# Designing a nanobody against a sigma factor domain

The target is an RNA polymerase sigma factor 70 region 4 type 2 domain-containing protein from an Actinomycetes bacterium.

Target sequence: MVDALWRAIDRLDLDLKLAILLRDVAGFSYSEIGEILEITLPTVKWRIYKAREGVQLALARQGLTPATDDEQAAATG

Starting nanobody, numbered sequentially along the chain: QVQLQESGGGLVQAGGSLRLSCAASGRTSGTLVIGWFRQAPGTEREFVAAIIWSTGNTYYADSVKGRFTISIDKAKNTVYLQMNSLKPEDTAVYYCAAIVREASGEHDLYWGQGTQVTVSS

Predicted structure:
């Protein structure tokens, strides 16, 4: 599990990776991320949403322990 | 391309101090933020600190607030991490990372090779 999160983040497209790193790892606010990356607030929100979705899918594929059932898709919610 | 070179790691006694440097070279004109992450064996990389290039605003993980200070020397394209009151829990490889906006408008993420910090009791 420890390495699985980082591997999931590392596989994201770069724009998604940057958004989730700034938001969920470093703790910047959405407005700060928009200012740092010079992108709009809606774009920040969309990228974070997609990045979290991608991480959830990747974690489900790698570590099925928390939820293995119907899970190749559903564990990824 | 941007290259990041960390230096200043080493062995230090608990309660001691160490200063890390991250020198950026290459096409650095689009640098937006430089920061530090760390990773101990068997753990995930952890955010430590970051500084916004244009404003100088700083951000710290809760675990290091009050002990670590990040600063920037824009003339040298170098970021420093002053680490005081070191604890064995601070033992890790410390990585510098930079987010750069390229001339194309796209963002890139660069990492240094890492520098080892070992805090003995």
């Amino acid at each position: 599990m420890v390495d699985a999160l980082w591997r999931a983040i590392d596989r994201l497209d770069l724009d998604l990776k940057l958004a989730i790193l700034l938001r969920d790892v470093a703790g910047f606010s959405y407005s700060e991320i928009g200012e740092i990356l010079e992108i709009t607030l809606p774009t920040v929100k969309w990228r974070i949403y997609k990045a979290r979705e991608g991480v959830q899918l990747a974690l489900a594929r790698q570590g099925l322990t928390p939820a293995t059932d119907d899970e190749q898709a559903a564990a990824t919610g | 391309q941007v290259q990041l070179q960390e230096s200043g790691g080493g062995l230090v006694q608990a309660g001691g101090s160490l200063r890390l440097s991250c020198a950026a070279s290459g096409r650095t004109s689009g640098t937006l933020v430089i920061g530090w992450f760390r990773q101990a064996p068997g753990t995930e990389r952890e955010f430590v600190a970051a500084i916004i290039w244009s404003t100088g605003n700083t951000y710290y993980a809760d675990s290091v607030k009050g002990r670590f200070t990040i600063s920037i020397d824009k003339a040298k394209n170098t970021v420093y991490l002053q680490m005081n009151s070191l604890k064995p829990e601070d033992t890790a490889v410390y990585y510098c990372a930079a987010i750069v906006r390229e001339a194309s408008g796209e963002h890139d993420l660069y990492w240094g090779q890492g520098t080892q910090v070992t805090v003995s009791s």

All structures and binding outcomes here are computed predictions, with no experimental measurements behind them.

## Trial 1

Problem: The starting nanobody is our reference, the design to beat. Its CDR3 residue Leu109 rests against target Leu18. Evaluate Leu109→Gln: better binder, worse binder, or equivalent?

Solution: A worse binder, by prediction. The variant has no reliable pose, so its contacts are unknown. A polar amide probably makes a poor partner for the target's leucine.

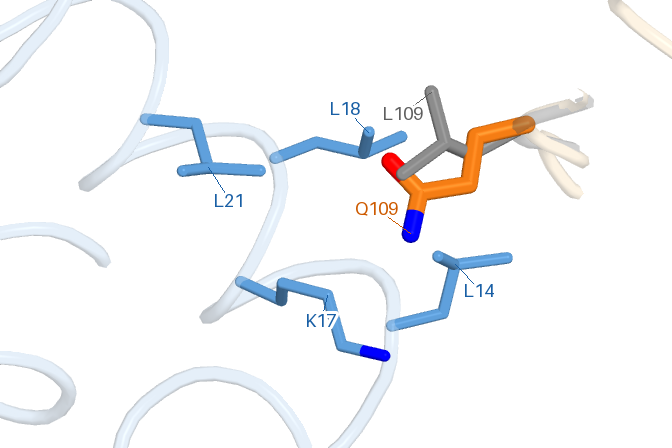
Leu109→Gln near target Leu14, Lys17, Leu18 and Leu21, with the old side chain gray, the new orange and target residues blue. The close-ups each come from a single predicted structure, whose polar contacts are dashed; only those that persist from model to model count as bonds in the text.

## Trial 2

Problem: Thr55, in the binder's CDR2, makes no lasting target contact. Is the Thr55→Ser variant a stronger binder?

Solution: No, it is predicted to bind about as well. Serine also stays clear, so the missing methyl group presumably costs little.

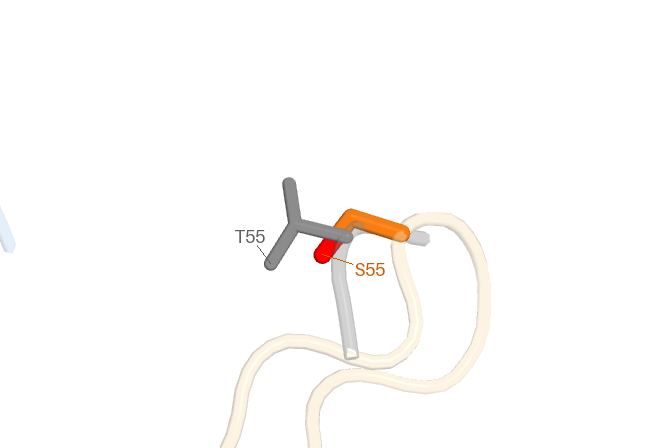
Thr55→Ser, with no target residue close enough to show.

## Trial 3

Problem: Binder Leu32 (CDR1) touches target Ile36, Ile52 (CDR2) touches target Phe28 and Ile36, and Asp108 (CDR3) grazes target Leu14. Were the binder to carry Leu32→Ile, Ile52→Thr and Asp108→Val, how would it fare?

Solution: Likely worse than the reference, and no dependable pose emerges. Threonine may cover the hydrophobic patch less well than isoleucine, but the three effects cannot be separated.

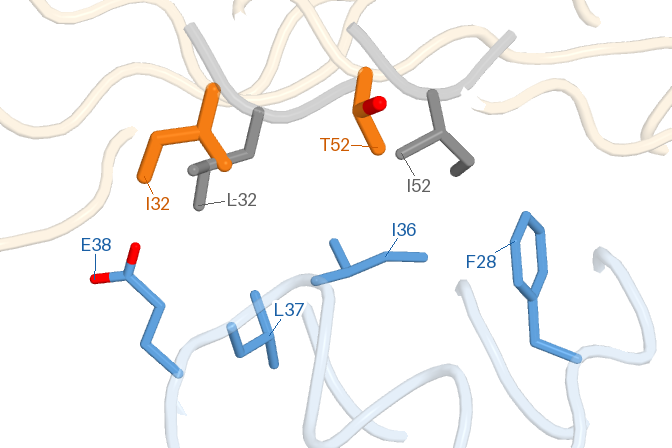
Leu32→Ile and Ile52→Thr beside target Phe28, Ile36, Leu37 and Glu38.

## Trial 4

Problem: Tyr59, in CDR2, lies against target Phe28 and Glu32 and hydrogen-bonds to the latter. Evaluate Tyr59→Ser: better, worse, or equivalent?

Solution: A far better binder, by prediction, and the new reference. Ser59 still touches target Phe28 and hydrogen-bonds to the backbone of target Ala26. Target Glu32 gains packing from binder Ile52 and a hydrogen bond from binder Asn57. In CDR3, His107 loses its hydrogen bond to the target Leu37 backbone, and Leu109 loosens from target Leu18. The short side chain may let CDR2 settle closer.

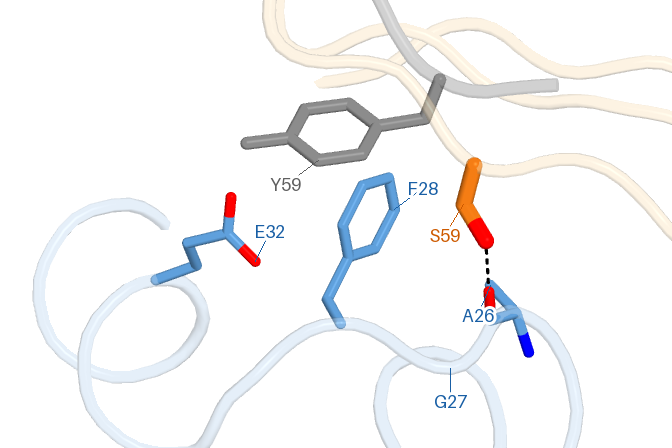
Tyr59→Ser beside target Ala26, Gly27, Phe28 and Glu32.

## Trial 5

Problem: Val33, in CDR1, nestles against target Ile36. Is the Val33→Thr variant a stronger binder?

Solution: No, it is predicted to be weaker. Thr33 loses that contact and only brushes target Leu22 and Phe28. Threonine is shaped like valine, which suggests that its hydroxyl is unwelcome among these nonpolar residues.

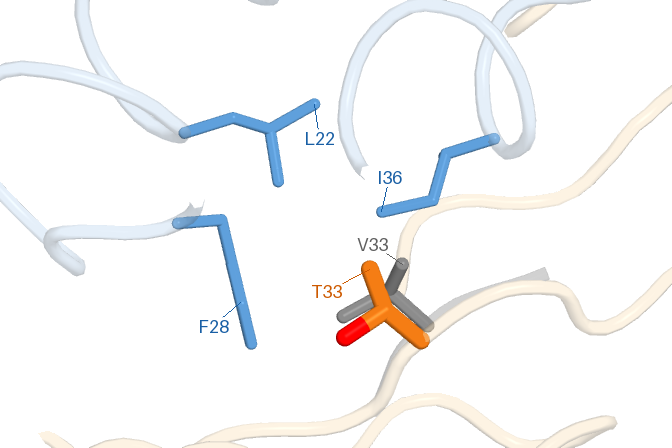
Val33→Thr among target Leu22, Phe28 and Ile36.

## Trial 6

Problem: Binder Leu32 and Val33 both touch target Ile36, while Ser59 meets target Phe28 and the Ala26 backbone. How would a binder carrying Leu32→Asp, Val33→Glu and Ser59→Thr fare?

Solution: Likely far worse than the reference, with no trustworthy pose. Two new carboxylates facing a hydrophobic patch with acidic neighbors are plausible culprits, though no mutation is isolated.

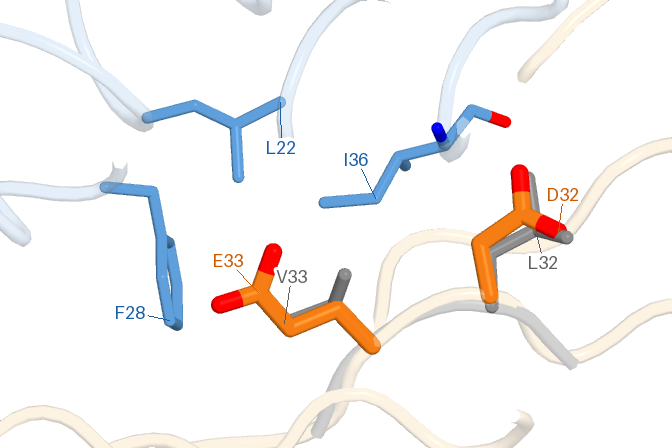
Val33→Glu and Leu32→Asp laid onto the earlier design's pose, near target Leu22, Phe28 and Ile36.

## Trial 7

Problem: Return to binder Val33 and its contact with target Ile36. Evaluate Val33→Tyr: better, worse, or equivalent?

Solution: A far worse binder, by prediction. The ring presses on target Leu22 and Phe28, but the Ile36 contact is gone. Together with the threonine result, this suggests a site for something both small and nonpolar.

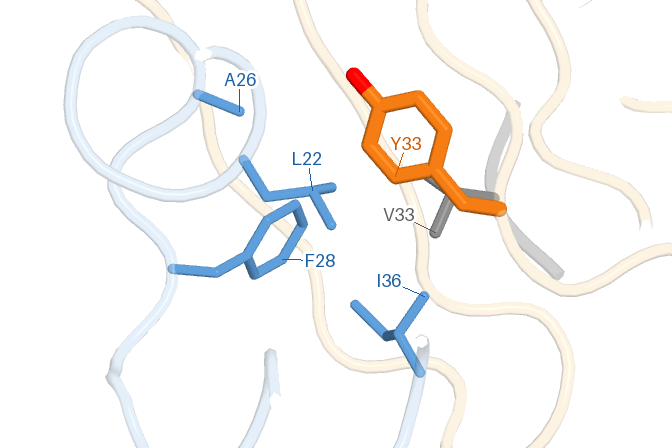
Val33→Tyr among target Leu22, Ala26, Phe28 and Ile36.

## Trial 8

Problem: Asp108, in CDR3, only grazes target Leu14. Is the Asp108→Pro variant a stronger binder?

Solution: No, it is predicted to be much weaker. Pro108 grazes the same residue. Binder Val33 gains contact with target Leu22, while binder Arg101 stops packing against target Glu38. These shifts hardly explain so large a drop; proline's rigid backbone may distort CDR3.

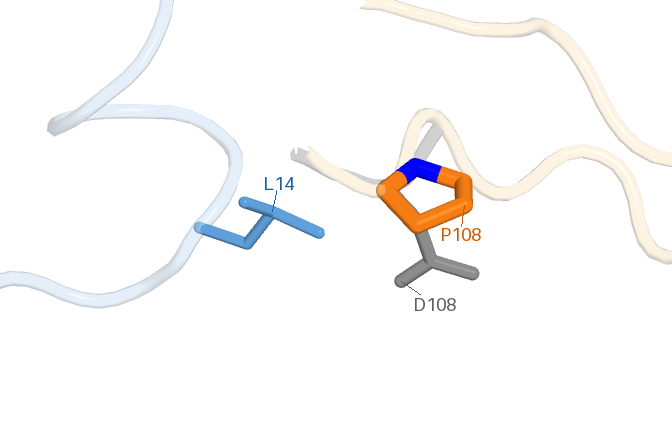
Asp108→Pro near target Leu14.

## Trial 9

Problem: Binder Leu109 now sits lightly against target Lys17, Leu18 and Leu21. Were the binder to carry Leu109→Gly, how would it fare?

Solution: Likely far worse than the reference. Gly109 makes no lasting contact, and the binder's framework Arg45 loses its packing on target Trp6. Since glutamine also fared worse, leucine may provide hydrophobic cover or support the loop.

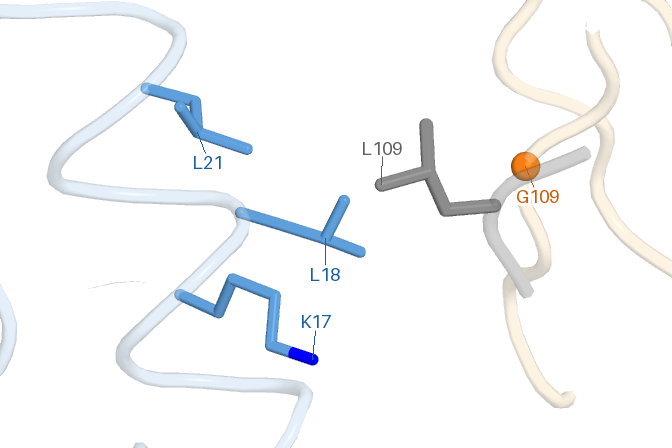
Leu109→Gly near target Lys17, Leu18 and Leu21.

## Trial 10

Problem: Leu32, in CDR1, leans on target Ile36. Evaluate Leu32→Lys: better, worse, or equivalent?

Solution: A better binder, by prediction, and the new reference. Lys32 keeps that contact and adds a salt bridge to target Glu38. Binder His107 gains a hydrogen bond to the target Ile36 backbone but leaves target Leu18. Lysine probably suits this spot because its hydrocarbon stem packs while its charged tip reaches the acid.

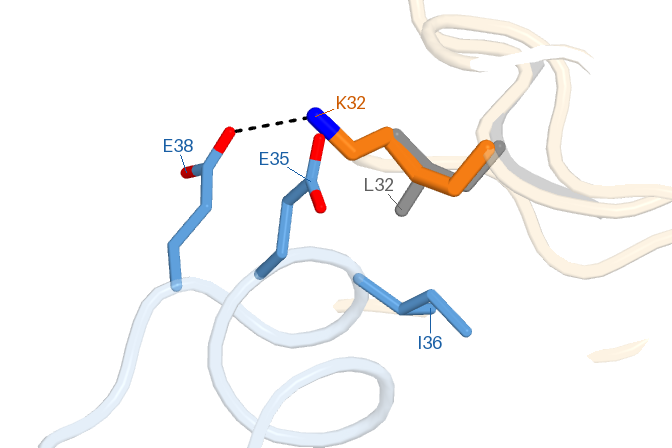
Leu32→Lys beside target Glu35, Ile36 and Glu38.

## Trial 11

Problem: Binder Asp108 still just skims target Leu14. Is the Asp108→Asn variant a stronger binder?

Solution: No, its predicted binding is about the same, so Asp108 stays. Asparagine skims the same residue. The charge seems dispensable, which fits a backbone explanation for the proline result.

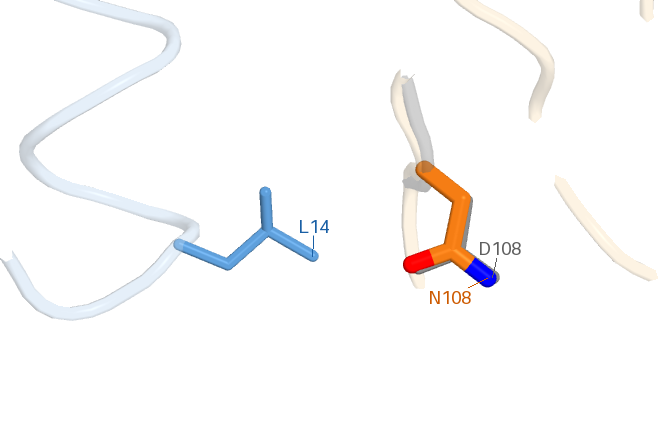
Asp108→Asn near target Leu14.

## Trial 12

Problem: Ser29, in CDR1, has no persistent target contact. How would a binder carrying Ser29→Asp fare?

Solution: Likely on par with the reference, which keeps Ser29. Aspartate makes no contact either, and its charge is probably too remote to matter.

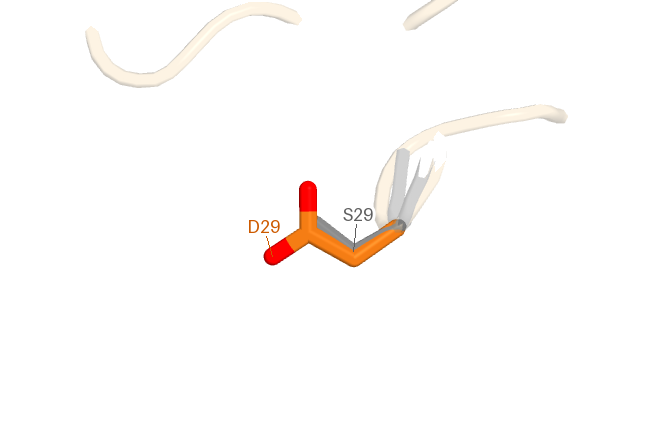
Ser29→Asp, with no target residue within drawing range.

## Trial 13

Problem: Binder Ile52 touches target Phe28, Glu32 and Ile36. Ser59 meets target Phe28 and the Ala26 backbone, and His107 meets target Leu37 and the Ile36 backbone. Evaluate Ile52→Val, Ser59→Tyr and His107→Phe together: better, worse, or equivalent?

Solution: Equivalent, by prediction, so the reference stands. Val52 retains only target Phe28, Tyr59 lies against target Phe28 and Glu32, and Phe107 spreads across target Leu18, Ile36, Leu37 and Glu38. Both backbone hydrogen bonds disappear, as does binder Asn57's bond to target Glu32. Phenylalanine's broader packing may offset these losses, but it is not tested alone.

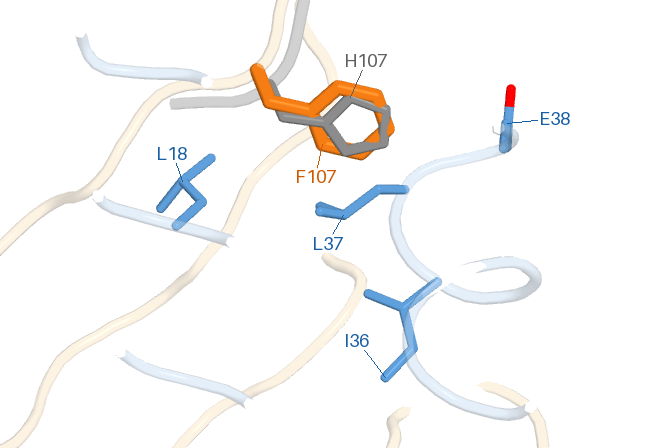
His107→Phe against target Leu18, Ile36, Leu37 and Glu38.

## Trial 14

Problem: Binder Ser59 hydrogen-bonds to the target Ala26 backbone and touches target Phe28. Is the Ser59→Asn variant a stronger binder?

Solution: No, it is expected to bind about as well, and serine stays. Asn59 keeps the packing and bonds to the target Gly27 backbone instead, apparently an even trade.

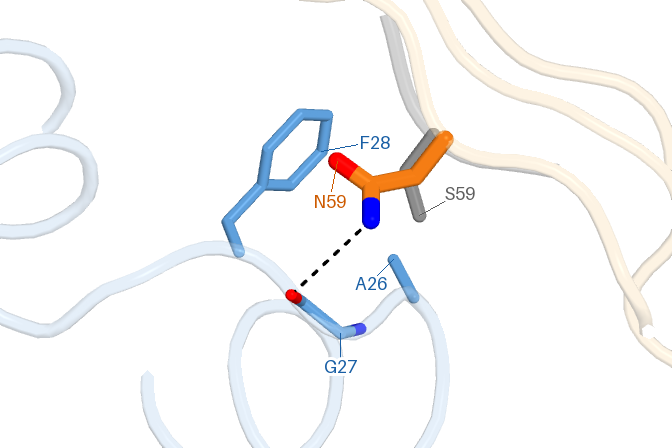
Ser59→Asn beside target Ala26, Gly27 and Phe28.

## Trial 15

Problem: In CDR2, Thr55 now brushes target Glu35, Thr58 brushes target Phe28, and Ser59 meets target Phe28 and the Ala26 backbone. Were the binder to carry Thr55→Met, Thr58→Ile and Ser59→Asp, how would it fare?

Solution: Likely worse than the reference. Met55 rests on target Glu35, Ile58 makes no lasting contact, and Asp59 touches target Gly27 and Phe28 without a hydrogen bond. Aspartate cannot donate one to a backbone carbonyl, which may contribute, though the mutations are not separated.

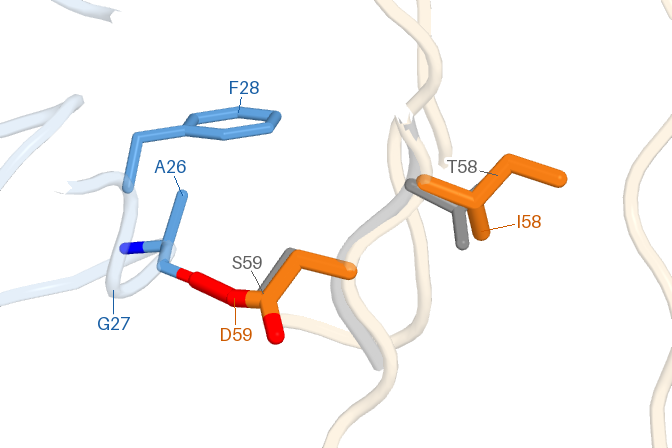
Ser59→Asp and Thr58→Ile beside target Ala26, Gly27 and Phe28.

## Trial 16

Problem: Binder Ile34 (CDR1) and Glu106 (CDR3) make no lasting target contact, while Ser59 meets target Phe28 and the Ala26 backbone. Evaluate Ile34→Thr, Ser59→Asn and Glu106→Gln together: better, worse, or equivalent?

Solution: A better binder, by prediction, and all three carry forward. Asn59 hydrogen-bonds to the backbones of both target Ala26 and Gly27 and still touches Phe28. Thr34 stays clear, and Gln106 grazes target Leu14. Asparagine alone made no clear difference, so the gain seems to involve at least one companion, perhaps through a subtle loop shift.

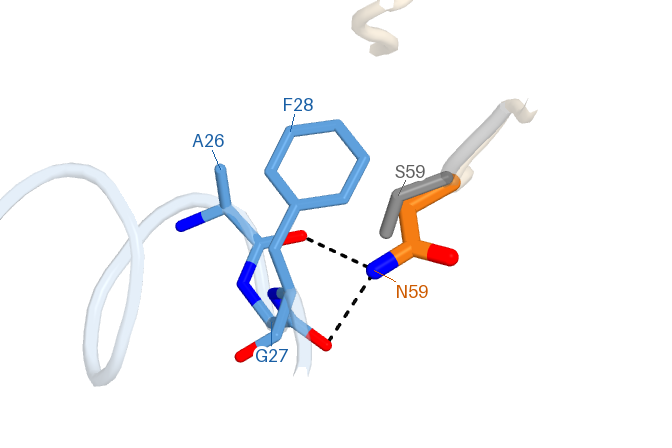
Ser59→Asn in the combined variant, beside target Ala26, Gly27 and Phe28.

## Trial 17

Problem: Binder Asn59 bonds to the target Ala26 and Gly27 backbones, His107 bonds to the target Ile36 backbone and touches Leu37, and Asp108 skims target Leu14. Is the variant with Asn59→Gln, His107→Trp and Asp108→Pro a stronger binder?

Solution: No, it is predicted to be weaker. Gln59 lies against target Ala26, Gly27 and Phe28, and Trp107 against target Ile36, Leu37 and Glu38, but neither keeps the backbone hydrogen bonds. Pro108 still skims target Leu14, and binder Lys32 slips off target Ile36. Proline, harmful alone earlier, is a suspect, as are the lost bonds.

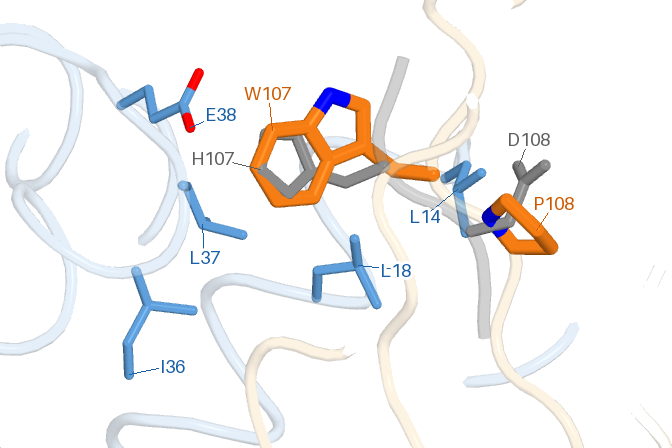
His107→Trp and Asp108→Pro near target Leu14, Leu18, Ile36, Leu37 and Glu38.

## Trial 18

Problem: Binder Thr55 has no lasting target contact in the current reference. How would a binder carrying Thr55→Lys fare?

Solution: Likely on par with the reference, so threonine stays. Lys55 forms a salt bridge with target Glu35, but an ion pair at the interface's edge may barely repay the loss of water and flexibility.

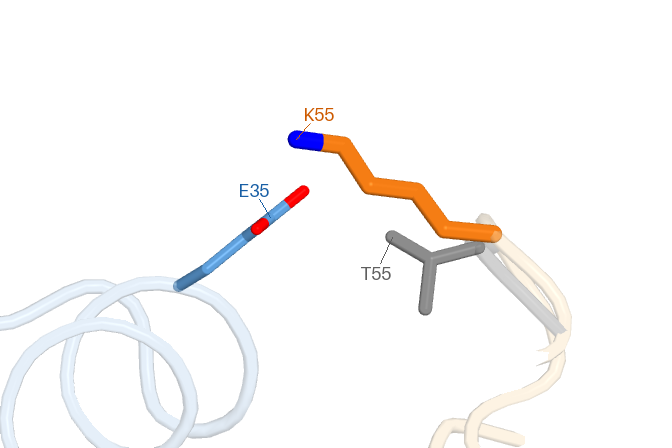
Thr55→Lys beside target Glu35.

## What this target wants from a binder

The best design comes from trial 16 and is predicted to bind far better than the start. It carries Leu32→Lys, Ile34→Thr, Tyr59→Asn and Glu106→Gln.

Final sequence: QVQLQESGGGLVQAGGSLRLSCAASGRTSGTKVTGWFRQAPGTEREFVAAIIWSTGNTNYADSVKGRFTISIDKAKNTVYLQMNSLKPEDTAVYYCAAIVREASGQHDLYWGQGTQVTVSS

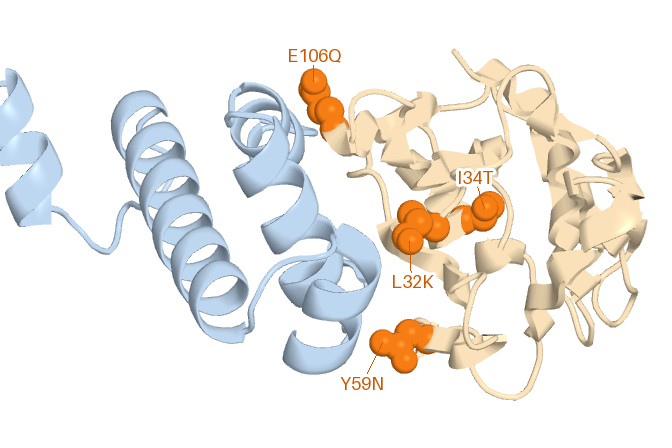
The final complex, with the target pale blue, the binder pale orange and side chains that differ from the start as orange spheres.

The predictions favor a hydrophobic center. Binder Val33, Ala50, Ile52 and Ile99 together cover target Leu18, Leu22, Phe28 and Ile36. Framework Phe37, Arg45, Phe47 and Trp111, never varied here, cover target Trp6, Val25 and Ala26.

Around that center, they favor well-placed polar groups. A short hydrogen-bond donor at binder position 59, serine or asparagine, reaches the target backbone at Ala26 or Gly27. Lysine at 32 joins Arg101 in pairing with target Glu38. Binder Asn57 bonds to target Glu32, and His107 to the target Ile36 backbone. An extra salt bridge from position 55 brings no clear predicted gain.

The predictions argue against polar or bulky replacements for binder Val33, proline at 108, and glutamine or glycine in place of Leu109. Acids at 32, 33 and 59 are also suspect, though they appear only in combinations. Even CDR3 residues that scarcely touch the target can matter greatly in these models.